# Fitting a helical minibinder to a mixed surface

A protein surface that mixes hydrophobic and polar groups poses a chemical problem: a partner must cover the oily side chains while replacing the hydrogen bonds that nearby polar groups make with water. Here that surface belongs to a bacterial phosphomevalonate dehydratase small subunit-like domain-containing protein.

Target sequence: MGRIILPGRFIIYGLAHATALVSREPLSFWGGYDWQTGEIIDRRHTLSGQVASGKILALPFTRGSSTTTAVLLEAIRNDTAPAAILTTATDFFFALASVVADELYATTLPLIALSEADFGLLRSGDDVEITPQGEVVVQRP

Starting 77-residue minibinder: QDFLEILDRALERLDKEVRDVFTAEELKKAKEEFKEDMEEMIKKADDPDEKEKLEQIKNKLVDFLEKMIEELEKKEQ

A model of the two together, with the target as the first chain:
Amino acid sequence: MGRIILPGRFIIYGLAHATALVSREPLSFWGGYDWQTGEIIDRRHTLSGQVASGKILALPFTRGSSTTTAVLLEAIRNDTAPAAILTTATDFFFALASVVADELYATTLPLIALSEADFGLLRSGDDVEITPQGEVVVQRP
Amino acid sequence: QDFLEILDRALERLDKEVRDVFTAEELKKAKEEFKEDMEEMIKKADDPDEKEKLEQIKNKLVDFLEKMIEELEKKEQ
Repeated sequence: MGRIILPGRFIIYGLAHATALVSREPLSFWGGYDWQTGEIIDRRHTLSGQVASGKILALPFTRGSSTTTAVLLEAIRNDTAPAAILTTATDFFFALASVVADELYATTLPLIALSEADFGLLRSGDDVEITPQGEVVVQRP
Repeated sequence: QDFLEILDRALERLDKEVRDVFTAEELKKAKEEFKEDMEEMIKKADDPDEKEKLEQIKNKLVDFLEKMIEELEKKEQ
């Protein structure tokens, strides 16, 4: 089995190695992410019912602005946030959440952008590692 | 610790560490989305103190985004 190496671009630097949860559908965190459990609770979202805590969450971008930041901060505080987030857009409100969380809690949430083509190669259940060089290393069980 | 002070420090870090990760166009879009969201939240708030706090947060982030946009556009020239 070959591994696939995708070139990522760090928005916020950090390392992670976890199972991926992937959707091409953006998520509104305010109604769709339960900060107490890390469960995706938007019943119309393709990841509904999945727990993203400790996973690498891949979404193109979020719907919302300050509400995304607020929910993600609560999740980071409660140790229910993803291990990292992969996007196709540079999402300012994810970045704000990560930096505010580092100021408040000394906890950094890595954020990496991929091209749309490379994002399209990800599947839920992939073993994903983020390297210091920004590589997104994908292995399928 | 006062949230506005924490926000100031976080925004300074964003400006120093990640400004060049964003494009001016991405930040303009983020600014307009944020303004709309905050204006709706302020309109729905009943408490005058809450409204004032939300206004302060809105103004601080809008000012920050405008500064970043300006600096990015200077580099594009």

However plausible, the structures and binding effects described here are computed, not measured. Every swap is made in the binder, and each mutant is compared with the baseline, the best design so far.

## Isoleucine 6 to glutamine, alanine 10 to arginine, valine 21 to alanine

Relative to the baseline, these swaps are predicted to strongly disfavor complex formation. Originally, Ile6 rests on target Leu104, Ala10 on target Val99 and Val100, and Val21 on target Ile11. The mutant cannot be placed reliably, perhaps because polar side chains suit this hydrophobic surface poorly.

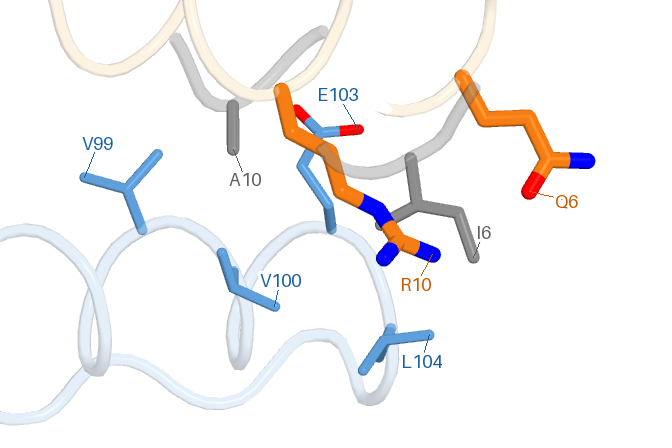
Alanine 10 to arginine and isoleucine 6 to glutamine, overlaid on the baseline pose (old side chains gray, new orange), with target Val99, Val100 and Leu104 (blue). Dashes in these pictures mark polar contacts in a single prediction; the text counts only contacts that most of the models share.

## Leucine 14 to histidine, leucine 27 to alanine

In silico, this pair looks like a large downgrade. Leu14 nestles among target Phe92, Ala95, Leu96 and Val99; histidine keeps only the last, adding a hydrogen bond to target Asp102. Ala27 falls short of target Phe92. The new bond probably cannot repay the lost packing.

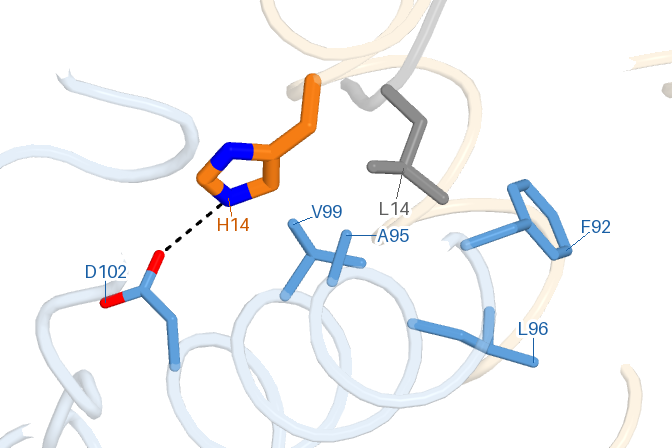
Leucine 14 to histidine, with target Phe92, Ala95, Leu96, Val99 and Asp102.

## Arginine 9 to glutamate, arginine 13 to histidine, phenylalanine 22 to leucine

As modeled, this mutant appears to impair binding severely. It removes the arginines that form salt bridges with target Asp102 and Glu103, and the ring lying against target Thr90 and Phe92. No dependable complex emerges; repulsion between Glu9 and the target's acids may contribute.

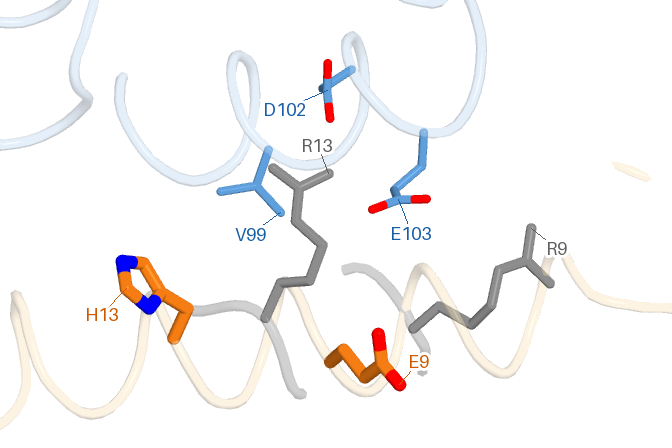
Arginine 13 to histidine and arginine 9 to glutamate, with target Val99, Asp102 and Glu103.

## Leucine 11 to glutamate, leucine 27 to valine, leucine 65 to methionine

Against the baseline, this mutant roughly ties on predicted affinity and is set aside. Leu11 only grazes target Leu96, so there is little to lose. Val27 gives up target Phe92, while Met65 preserves leucine's contact with that ring.

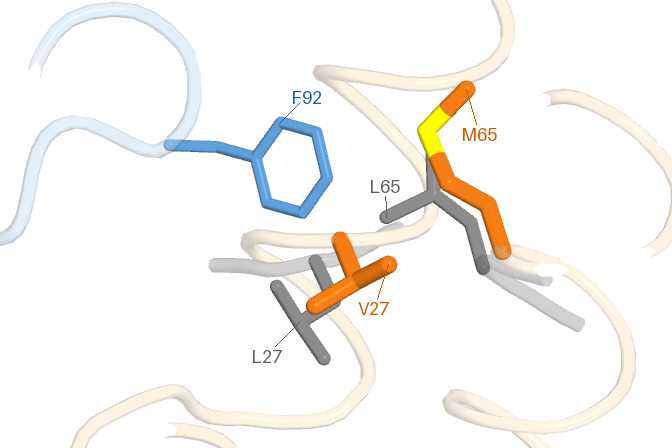
Leucine 65 to methionine and leucine 27 to valine, with target Phe92.

## Glutamate 17 to valine, alanine 30 to tyrosine

These swaps are predicted to favor complex formation, and both enter the baseline. Ala30 touches only target Phe93, whereas tyrosine also reaches target Phe92 and hydrogen-bonds to the backbone of target Thr90. Val17 brushes target Ile11 and Ile12, where glutamate has no lasting contact. Tyrosine's blend of packing and polarity is an attractive explanation, but either swap could contribute.

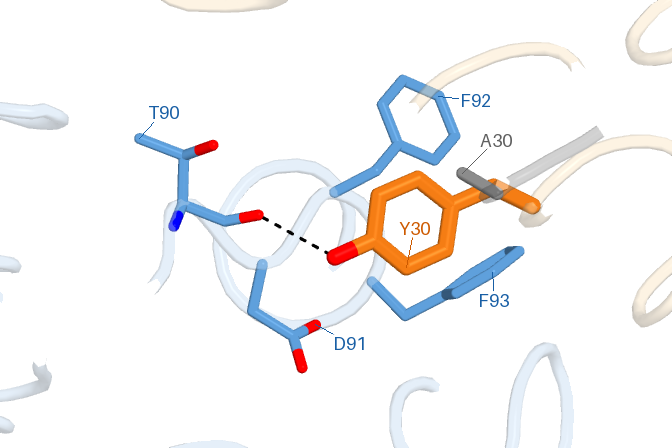
Alanine 30 to tyrosine, with target Thr90, Phe92 and Phe93.

## Alanine 10 to valine, glutamate 33 to aspartate

Computationally, this mutant looks like a downgrade. Val10 keeps alanine's partners and adds target Glu103, but binder Leu14 loses target Ala95, suggesting that extra bulk nudges the helix. Glu33 skims target Gly64 and Ser65; the shorter aspartate skims only the serine.

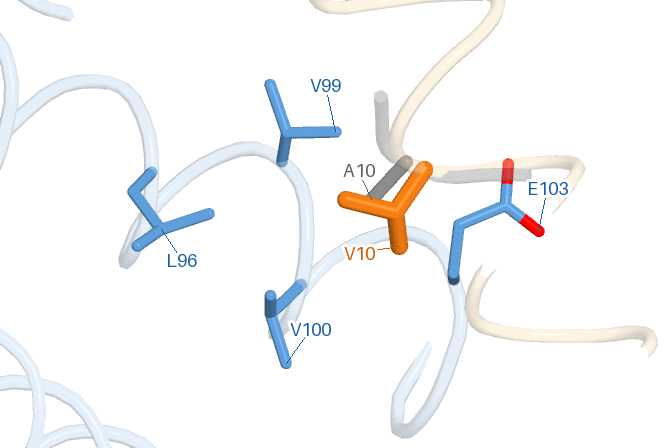
Alanine 10 to valine, with target Val99, Val100 and Glu103.

## Arginine 13 to tyrosine, tyrosine 30 to methionine

The modeled pair appears to weaken binding greatly. Tyr13 still meets target Val99 but cannot form arginine's salt bridges. Met30 retains target Phe92 while losing target Phe93 and the backbone hydrogen bond. Hydrophobic contact alone seems insufficient at one or both positions.

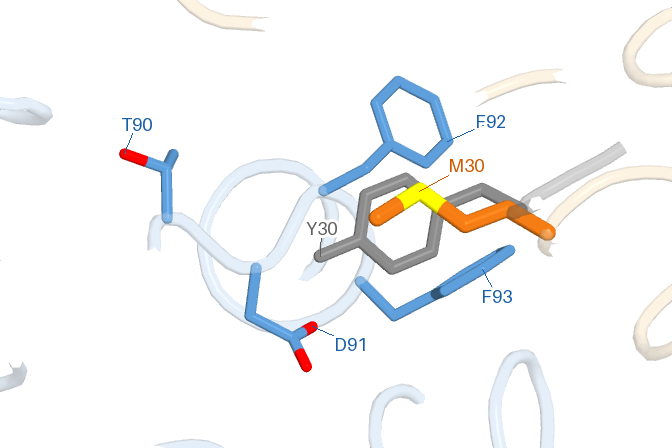
Tyrosine 30 to methionine, with target Thr90, Phe92 and Phe93.

## Aspartate 2 to isoleucine, valine 21 to asparagine, aspartate 37 to threonine

This mutant wins on predicted affinity, and all three swaps are carried forward. Asn21 preserves valine's packing against target Ile11 and Thr90 and hydrogen-bonds to target Arg9. Position 37 shifts its hydrogen bond from target Ser65 to Ser66, while position 2 makes no stable contact in either form. Better polar pairing may explain the gain.

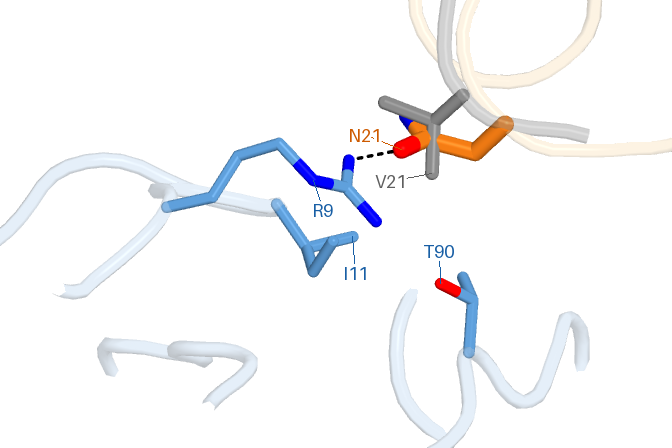
Valine 21 to asparagine, with target Arg9, Ile11 and Thr90.

## Leucine 11 to phenylalanine, phenylalanine 22 to tyrosine

Relative to the new baseline, these swaps are expected to disfavor complex formation. Phe11, like leucine, merely grazes target Leu96. Tyr22 keeps its packing and adds hydrogen bonds to the target backbone at Thr90, Asp91 and Phe92, yet binder Ala10 and Asn21 each lose some contact. Burying the hydroxyl may cost more than its bonds return.

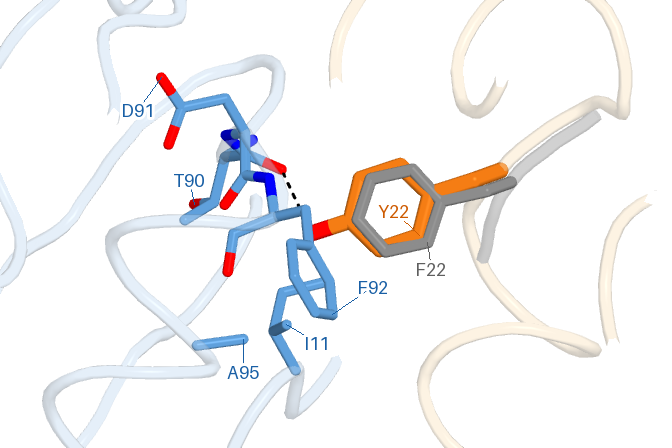
Phenylalanine 22 to tyrosine, with target Thr90, Asp91 and Phe92.

## Lysine 31 to arginine, glutamate 33 to asparagine, leucine 65 to phenylalanine

In silico, this combination looks like a wash, so the baseline stands. Position 31 remains disengaged, and Asn33 reproduces glutamate's hydrogen bonds to target Ser66. Phe65 extends its contact from target Phe92 to include Phe93, without evident net benefit.

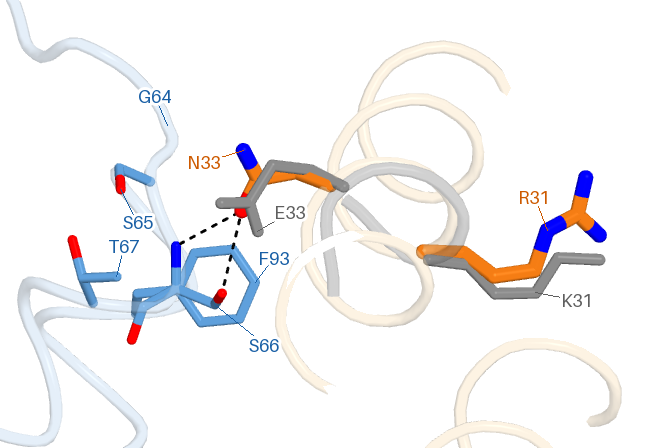
Glutamate 33 to asparagine and lysine 31 to arginine, with target Ser65 and Ser66.

## Isoleucine 6 to tyrosine, tyrosine 30 to phenylalanine

When modeled, these swaps appear to impair binding sharply. Tyr6 keeps isoleucine's contacts with target Glu103 and Leu104. Phe30 still meets both target phenylalanines but loses target Gly64 and the hydrogen bond to target Thr90. This implicates the missing hydroxyl, although bulk at position 6 could share the blame.

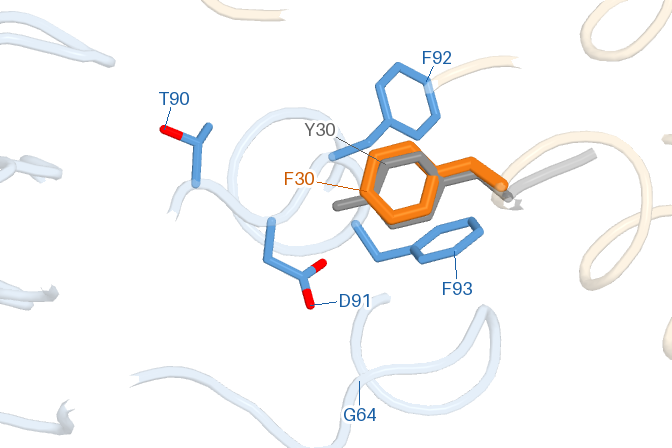
Tyrosine 30 to phenylalanine, with target Gly64, Thr90, Phe92 and Phe93.

## Alanine 10 to tryptophan, phenylalanine 64 to isoleucine

This mutant loses heavily on predicted affinity, and its placement is uncertain. Tryptophan is probably too large for alanine's space against target Val99 and Val100. The other swap removes a ring that leans on target Phe92.

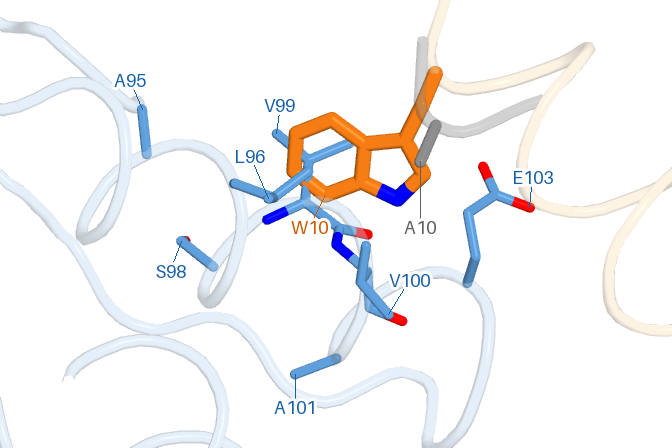
Alanine 10 to tryptophan, overlaid on the baseline pose, with target Leu96, Val99 and Val100.

## Phenylalanine 3 to leucine, phenylalanine 64 to leucine

These swaps are computed to disfavor complex formation strongly. In the baseline, Phe3 covers target Val100 and Leu104, and Phe64 meets target Phe92. Smaller leucines may underfill these spaces, but without a trustworthy mutant complex the cause remains open.

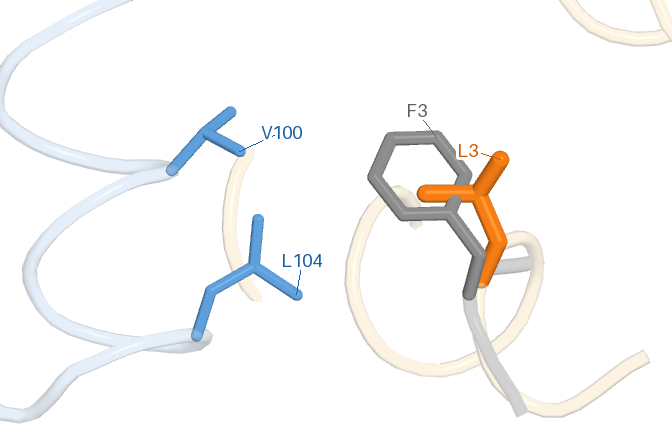
Phenylalanine 3 to leucine, with target Val100 and Leu104.

## Phenylalanine 3 to isoleucine, leucine 65 to histidine

By calculation, this pair looks like a major downgrade. Ile3 loses target Val100 and scarcely reaches target Leu104, again suggesting that the ring's length matters. His65 stays against target Phe92 but brings polarity to a hydrophobic cluster.

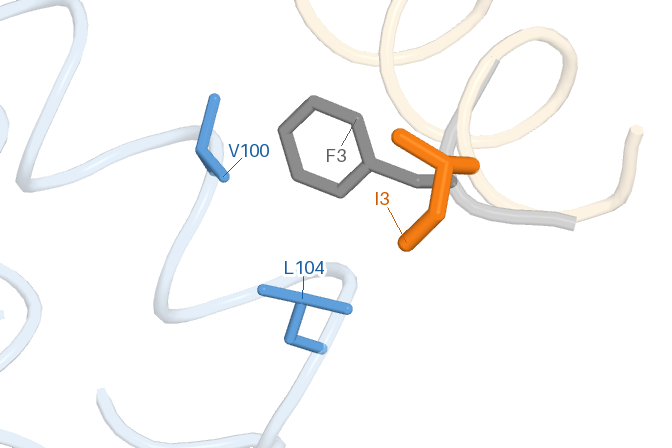
Phenylalanine 3 to isoleucine, with target Val100 and Leu104.

## Arginine 13 to methionine, phenylalanine 22 to asparagine, tyrosine 30 to arginine

In the model, this trio appears to impair binding greatly and yields no convincing arrangement. It removes Arg13's salt bridges along with aromatic rings beside target Thr90 and Phe92, losses whose costs cannot be separated.

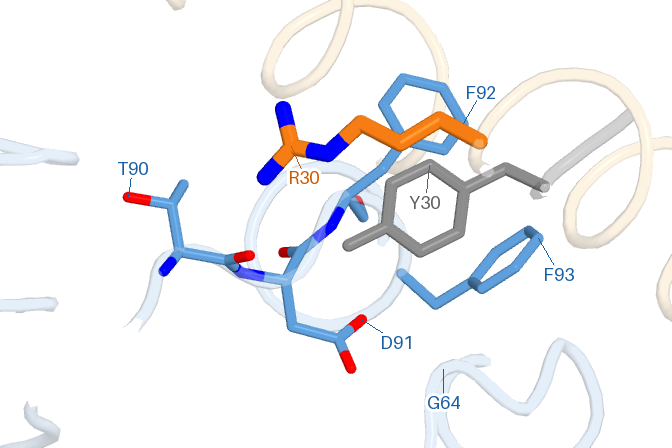
Tyrosine 30 to arginine, overlaid on the baseline pose, with target Thr90, Phe92 and Phe93.

## Isoleucine 6 to alanine, aspartate 8 to serine, leucine 61 to methionine

This mutant about ties on predicted affinity and is not retained. Ala6 loses target Glu103 but keeps target Leu104, and position 8 stays off the interface. Met61 holds target Phe92 and adds target Leu96, perhaps offsetting the loss.

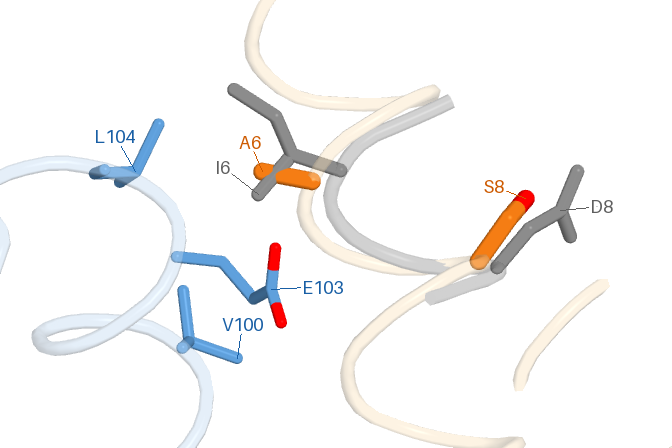
Isoleucine 6 to alanine and aspartate 8 to serine, with target Val100, Glu103 and Leu104.

## The combined swaps

The best design overall: QIFLEILDRALERLDKVVRDNFTAEELKKYKEEFKETMEEMIKKADDPDEKEKLEQIKNKLVDFLEKMIEELEKKEQ

It combines aspartate 2 to isoleucine, glutamate 17 to valine, valine 21 to asparagine, alanine 30 to tyrosine and aspartate 37 to threonine. Its interface is modeled with confidence, and its predicted binding is far better than the starting design's.

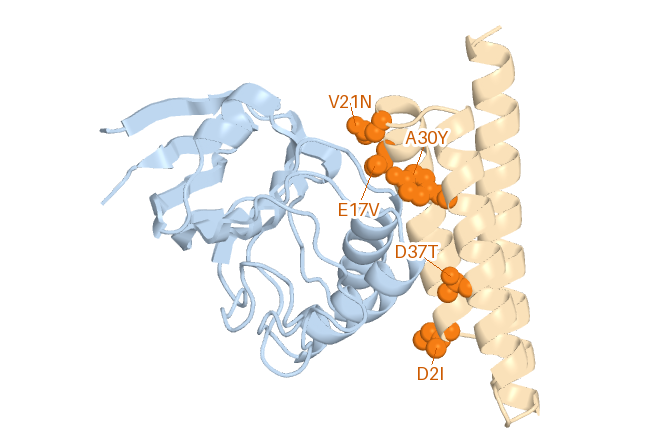
The final complex, with the target pale blue, the binder pale orange and the changed side chains as orange spheres.

## What this target wants

Because every mutant combines swaps, preferences at single positions are inferences. Along the binder's first helix, the predictions favor phenylalanine at 3, a small alanine at 10 and hydrophobic leucine at 14, together covering the target helix from Ala95 to Leu104. Arginines at 9 and 13 complement the acidic patch of target Asp102 and Glu103.

Around target Phe92 and Phe93, they favor phenylalanine at binder position 22, a tyrosine at 30 that both packs and hydrogen-bonds, and hydrophobic support from 61, 64 and 65. Hydrogen-bonding side chains suit binder position 21, facing target Arg9, and positions 33 and 37, facing target Ser66.

The predictions argue against enlarging binder position 10, shrinking the rings at 3 and 64, removing the charge at 13, making 14 polar, adding a hydroxyl at 22 or removing the one at 30.